Q: The target is holo-[acyl-carrier-protein] synthase from Flavonifractor: MVVGIGTDIVTKTELRPEWLKPEDPFCHATFTAMEQREGAERRDRHSYFCGRFAAKEAVFKTLGLPTDTRLPLREIEILGGDLSAPAVRLHASAAEAARRRGIRSILLTLTHNADYTVAFALAQGGPNSNEEELWQT

The starting binder is a 119-residue nanobody: QVQLQESGGGLVQAGGSLRLSCAASGFTVSDYDMGWYRQAPGKEREFVAWIESSGSIRYADSVKGRFTISRDNAKNTVYLQMNSLKPEDTAVYYCARLLGGPSGRGYYWGQGTQVTVSS

A model of the two together, with the target as the first chain:
Amino acid sequence: MVVGIGTDIVTKTELRPEWLKPEDPFCHATFTAMEQREGAERRDRHSYFCGRFAAKEAVFKTLGLPTDTRLPLREIEILGGDLSAPAVRLHASAAEAARRRGIRSILLTLTHNADYTVAFALAQGGPNSNEEELWQT
Amino acid sequence: QVQLQESGGGLVQAGGSLRLSCAASGFTVSDYDMGWYRQAPGKEREFVAWIESSGSIRYADSVKGRFTISRDNAKNTVYLQMNSLKPEDTAVYYCARLLGGPSGRGYYWGQGTQVTVSS
């Protein structure tokens, strides 16, 4: 059963390159160490982080929280996407919010061009085949 | 509405000290992550010092040991004590607050205060 849907669009000018440096407080609050390592290995590091930011925002919108909720986006971890769709991992308060809403899985897709990235997230609840993926490990 | 007002900038000789103040309105400083950036002419705005709502503090390597960030919750103000100033510290200093959450990307910025360090 679909519980929530979220979308977000991010332009490259919205995320300034200096904010994406490891020492910057925005980078620290937004991206996990694993995401920062993935991004460092990409040719276009800036586009990678814009994509992950859009994905985190889209996933956040599936959680059904008030729009002024202060939730660190590092709690919504997006990894992989080389050979298959990126995997969503929820931590701390993000994971708790998903459990309270009955979310069992989150599907995520991204698309981009030279100027911006769009992300779509679909949260599913109830008994279905994907219920073990969201907070395993 | 959120406002950040910096003060305390000026001209100072190398080796001197200045204390910058950032008076905040529209929110409680202890509830947010806040700090200071600076921008020298022709350069990108760069991180200087940061204090999280939790009280955790971080500094850029170039200022560590010379600068101290603090906050006074009663005055709703964040401070930057700058000691042992060098000519390369010359810049416009901006107070910043993280926006946080899905509706905000990046920072709220103050108007900036000029710091000039003469040799």

How does it sit on the target?

A: Every structure and binding outcome here is computed, not measured. Numbering runs sequentially along each chain, without an antibody scheme. In the binder's CDR3 loop, Arg105 pairs with target Asp8 and Glu14, while Leu98, Pro102 and Tyr107 meet aromatic side chains. The binder's framework and CDR2 lie along target Glu23 to Pro25, and CDR1 meets target Arg70.

Q: Binder Tyr32 rests against target Arg70. Does changing tyrosine 32 to phenylalanine leave the target bound more firmly?

A: No, about as firmly, by prediction. Phenylalanine keeps that contact, suggesting the hydroxyl adds little. The starting sequence remains our working design.

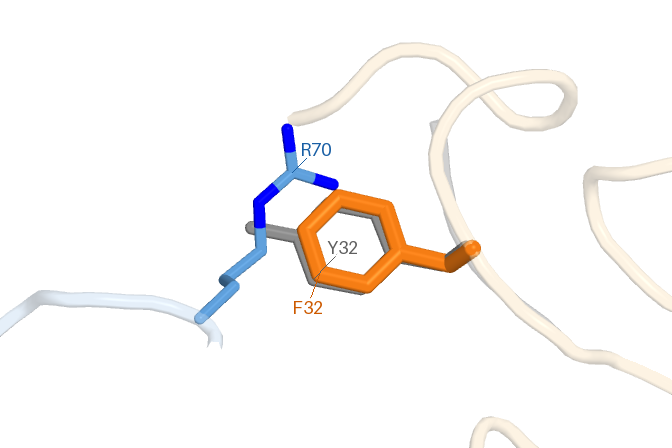
Tyrosine 32 to phenylalanine beside target Arg70, with the old side chain gray, the new one orange and the target blue. The close-ups each come from a single predicted structure, whose polar contacts are dashed; the discussion ignores those that don't recur across predictions.

Q: Binder Ile57 has no stable contact, Gly101 grazes target Glu57, Thr69 and Leu71, and binder Pro102 meets target Phe60. Which way does affinity move with isoleucine 57 to threonine, glycine 101 to serine and proline 102 to alanine together?

A: Predicted affinity stays about level, so the working design stands. Thr57 remains unengaged, Ser101 hydrogen-bonds to target Leu71's backbone and touches Leu73, and Ala102 meets target Phe60 and Thr67. Binder Asp31 also gains a salt bridge to target Arg70. These contacts don't explain the lack of gain.

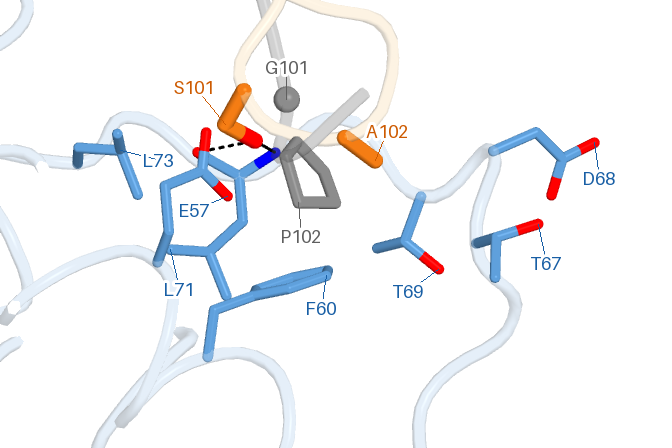
Proline 102 to alanine and glycine 101 to serine, near target Phe60, Thr67, Leu71 and Leu73.

Q: Binder Gly106 brushes target Trp19 and Phe26. Should glycine 106 to glutamate count as a gain-of-binding mutant?

A: No, it is predicted to lose binding. Glutamate finds no lasting partner, though binder Arg58 gains a hydrogen bond to target His28. The loop may need glycine's smallness or flexibility here.

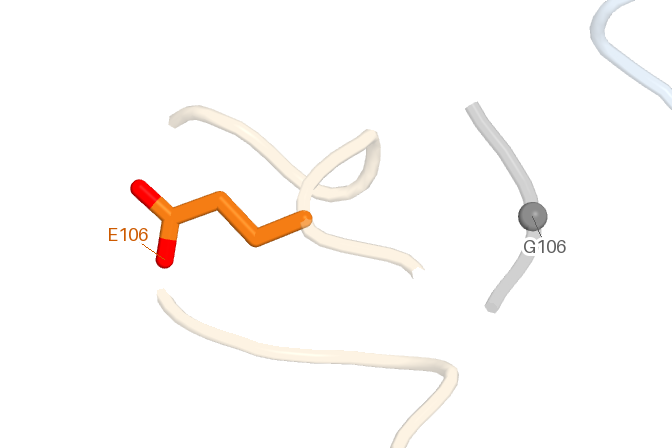
Glycine 106 to glutamate, with the old binder overlaid on the new pose.

Q: Binder Tyr107 lies against target Trp19 and Phe26, hydrogen-bonding to Asp24 and the Phe26 backbone. What does tyrosine 107 to alanine do to the strength of the complex?

A: It greatly weakens the modelled complex, and no reliable binding arrangement emerges. Removing the ring probably leaves that aromatic patch unsupported.

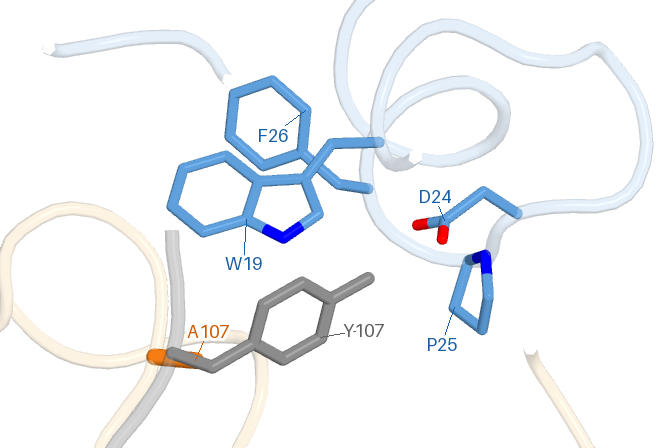
Tyrosine 107 to alanine, overlaid on the earlier pose beside target Trp19, Asp24 and Phe26.

Q: So if I change tyrosine 107 to histidine, at that same patch, does binding go down?

A: Yes, predicted binding drops sharply, and the binder's placement is uncertain. Histidine's ring may be too small and polar for this surface.

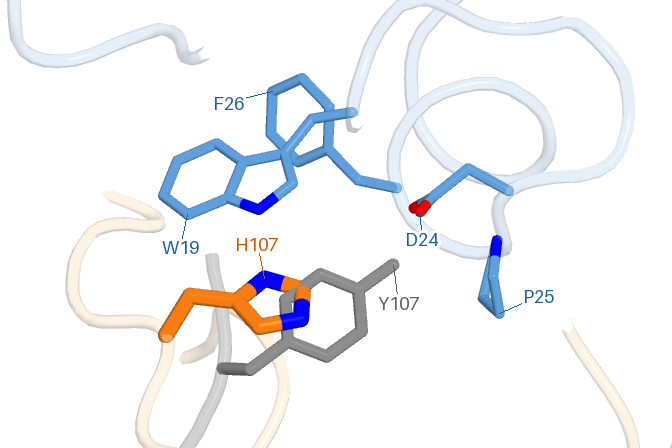
Tyrosine 107 to histidine, with target Trp19, Asp24 and Phe26.

Q: Does tyrosine 107 to threonine, replacing those same contacts, make this a weaker binder?

A: Yes, far weaker in the prediction, again without a trustworthy pose. A hydroxyl on a short, branched side chain apparently cannot stand in for tyrosine.

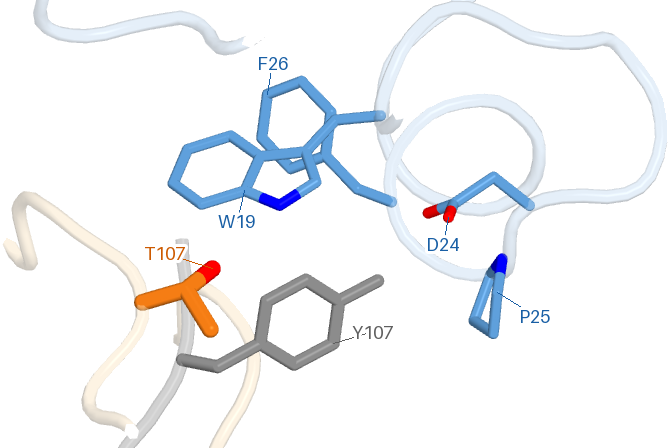
Tyrosine 107 to threonine, with target Trp19, Asp24 and Phe26.

Q: I'm curious about tyrosine 107 to phenylalanine, which keeps the packing ring but drops the hydrogen-bonding hydroxyl. Is the target held more firmly?

A: Yes, more firmly, as computed, and this becomes the working design. Phe107 still lies against target Trp19 and Phe26, without either hydrogen bond. The ring seems to be what matters; the hydroxyl's bonds may not repay the cost of taking it out of water.

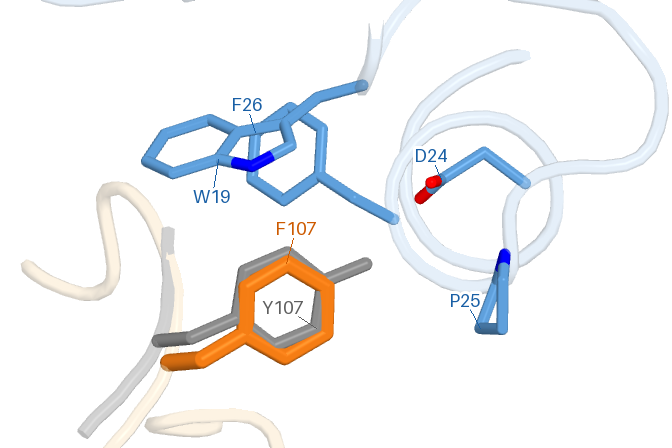
Tyrosine 107 to phenylalanine, with target Trp19, Asp24 and Phe26.

Q: With that ring now against target Trp19 and Phe26, where does affinity go with phenylalanine 107 to serine?

A: Downward, by prediction. The binder shifts, and Ser107 touches target Trp19 and hydrogen-bonds to the Glu14 backbone, but loses Phe26. Binder Leu98 reaches target Trp19 and binder Glu44 pairs with target Lys21, while binder Arg45 nears the similarly charged target Arg16. The new arrangement apparently cannot make up for the ring.

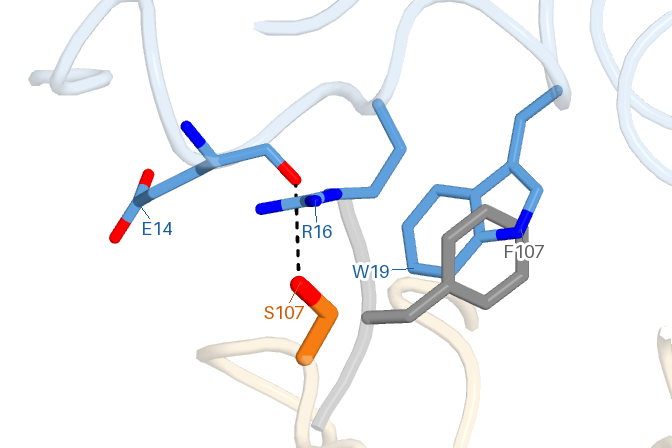
Phenylalanine 107 to serine near target Glu14, Arg16 and Trp19, with the old binder overlaid on the new pose.

Q: Binder Arg105 forms salt bridges with target Asp8 and Glu14, hydrogen-bonds to the Ile9 backbone and lies along Glu14 and Phe53. Is arginine 105 to aspartate a gain-of-binding substitution?

A: No, the predicted loss is large. Asp105 only skims target Glu14 and Trp19. It likely lacks the reach, and its negative charge is poorly suited to an acidic site.

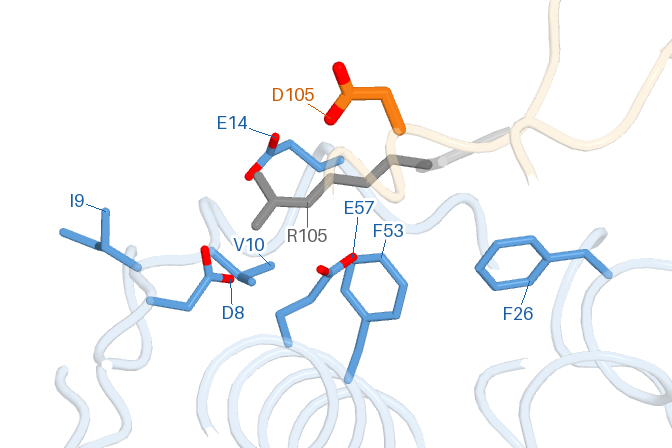
Arginine 105 to aspartate, with target Asp8, Ile9, Glu14 and Phe53.

Q: Binder Tyr32 contacts target Arg70, binder Glu52 grazes target His28, and binder Gly101 brushes target Thr69, Arg70 and Leu71. What do tyrosine 32 to asparagine, glutamate 52 to aspartate and glycine 101 to proline together do to the complex?

A: They strengthen it in the model, and all three enter the working design. Asn32 only grazes target Arg70, and Asp52 has no persistent contact. Pro101 settles against target Glu57, Phe60 and Leu73, and binder Pro102 gains target Thr67. The new proline may add packing and stiffen the loop, but no single substitution can be credited.

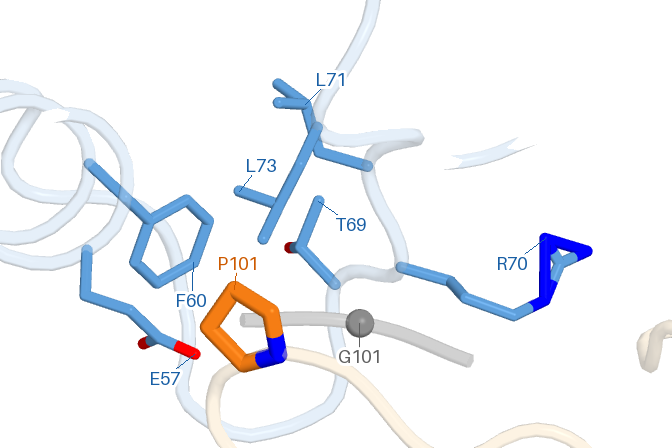
Glycine 101 to proline, with target Glu57, Phe60, Leu71 and Leu73.

Q: Binder Pro102 now rests on target Thr67. If I change proline 102 to alanine alone, does binding go down?

A: No, predicted binding goes up, and this mutant becomes the working design. Ala102 touches target Phe60 and hydrogen-bonds through its backbone to target Glu57, while binder Pro101 gains target Leu71. Alanine has the backbone NH that proline lacks, which plausibly helps. The earlier mutant containing this substitution is neutral, so the benefit may depend on neighbours such as Pro101.

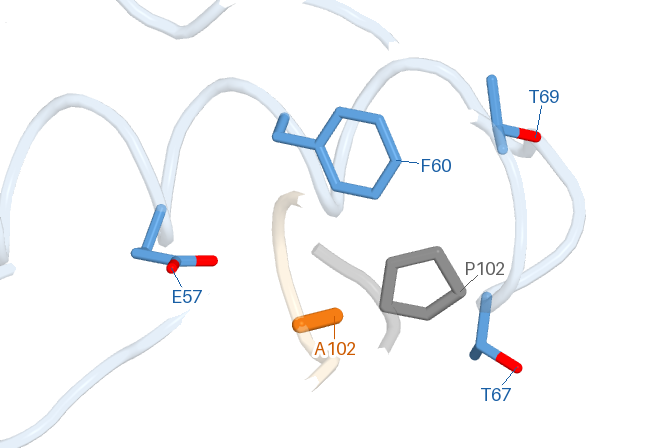
Proline 102 to alanine, with target Glu57, Phe60 and Thr67.

Q: Binder Pro101 nestles against target Phe60, Leu71 and Leu73. Does proline 101 to phenylalanine make a weaker binder?

A: Yes, it is expected to be weaker. Phe101 keeps those partners and adds target Lys56, Glu57 and Ile76, but binder Ala102 trades target Phe60 for Thr67. Extra bulk may displace the loop, or proline's rigidity may be worth more than the added contacts.

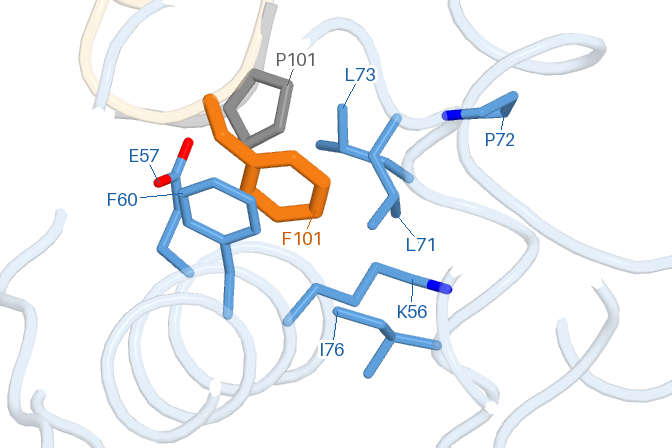
Proline 101 to phenylalanine, with target Lys56, Phe60, Leu71, Leu73 and Ile76.

Q: Binder Arg58 touches target His28, binder Ala102 engages target Glu57 and Phe60, and binder Gly106 skims target Trp19 and Phe26. Do arginine 58 to asparagine, alanine 102 to asparagine and glycine 106 to leucine together give a firmer hold?

A: No, the predicted hold is much looser. With no dependable pose, contacts cannot explain why. Crowding in CDR3 is possible, but this mutant doesn't separate the three effects.

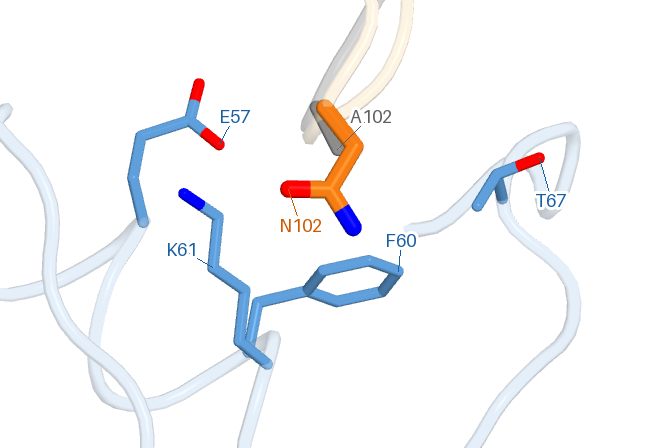
Alanine 102 to asparagine, with target Glu57, Phe60, Lys61 and Thr67.

Q: Given binder Gly106's light contact with target Trp19 and Phe26, which way does affinity move with glycine 106 to alanine?

A: Steeply downward in the prediction. Ala106 presses against both rings, and binder Phe47 loses target Glu23. Those changes hardly explain so large a loss; perhaps the loop needs a backbone shape that only glycine readily adopts.

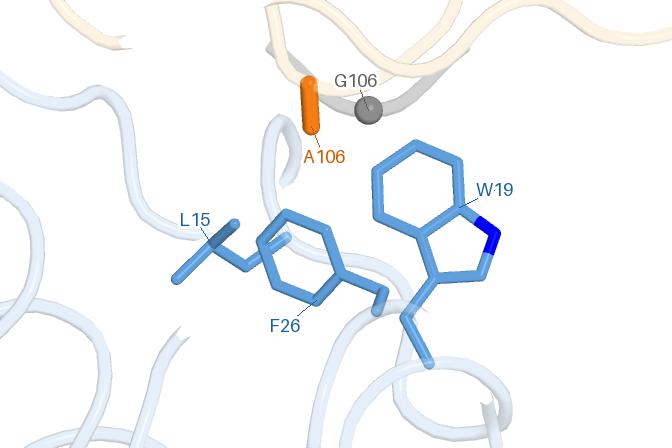
Glycine 106 to alanine, with target Leu15, Trp19 and Phe26.

Q: Beside those same target rings, should glycine 106 to leucine be considered a gain-of-binding mutant?

A: No, it loses heavily in computed binding. Leu106 contacts target Trp19, Phe26 and Phe53, but binder Arg105 loses its salt bridge to target Asp8, its hydrogen bond to Ile9 and its packing against Glu14. As with glutamate and alanine, a side chain here probably disturbs the loop's fit.

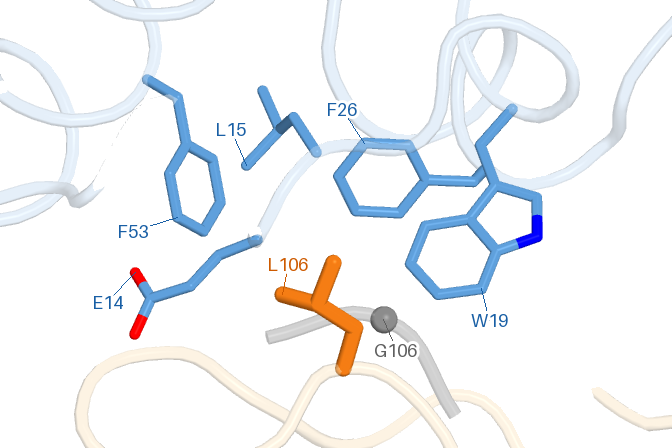
Glycine 106 to leucine, with target Glu14, Trp19, Phe26 and Phe53.

Q: Which design comes out best overall?

A: The current working design: QVQLQESGGGLVQAGGSLRLSCAASGFTVSDNDMGWYRQAPGKEREFVAWIDSSGSIRYADSVKGRFTISRDNAKNTVYLQMNSLKPEDTAVYYCARLLGPASGRGFYWGQGTQVTVSS

It carries tyrosine 32 to asparagine, glutamate 52 to aspartate, glycine 101 to proline, proline 102 to alanine and tyrosine 107 to phenylalanine. It is predicted to bind far better than the start, with a confidently modelled interface.

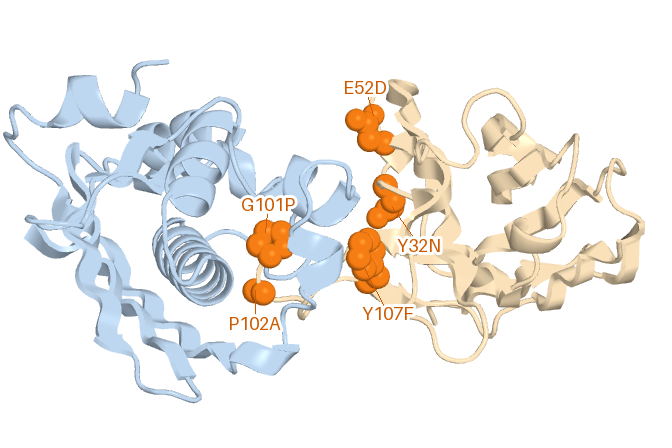
The whole final complex, with the target pale blue, the binder pale orange and side chains that differ from the start as orange spheres.

Q: What does this target want from a binder?

A: The predictions favor a CDR3 that serves three patches. Binder position 105 suits a long, positive arginine, reaching target Asp8, Glu14 and Glu57. Position 107 suits a large, nonpolar ring against target Trp19 and Phe26, with phenylalanine the best of those tried. At 101 and 102, compact proline and alanine fit around target Phe60, Leu71 and Leu73 while offering a backbone hydrogen bond to Glu57.

Binder Tyr37, Phe47 and Trp50 cover target Glu23 to Pro25, binder Leu98 meets target Phe26, and binder Asp31 holds target Arg70, though their importance is untested.

The predictions favor keeping glycine at binder position 106, and avoiding an acid at 105, small or polar residues at 107 and a bulky ring at 101. Extra contacts alone do not ensure better predicted binding.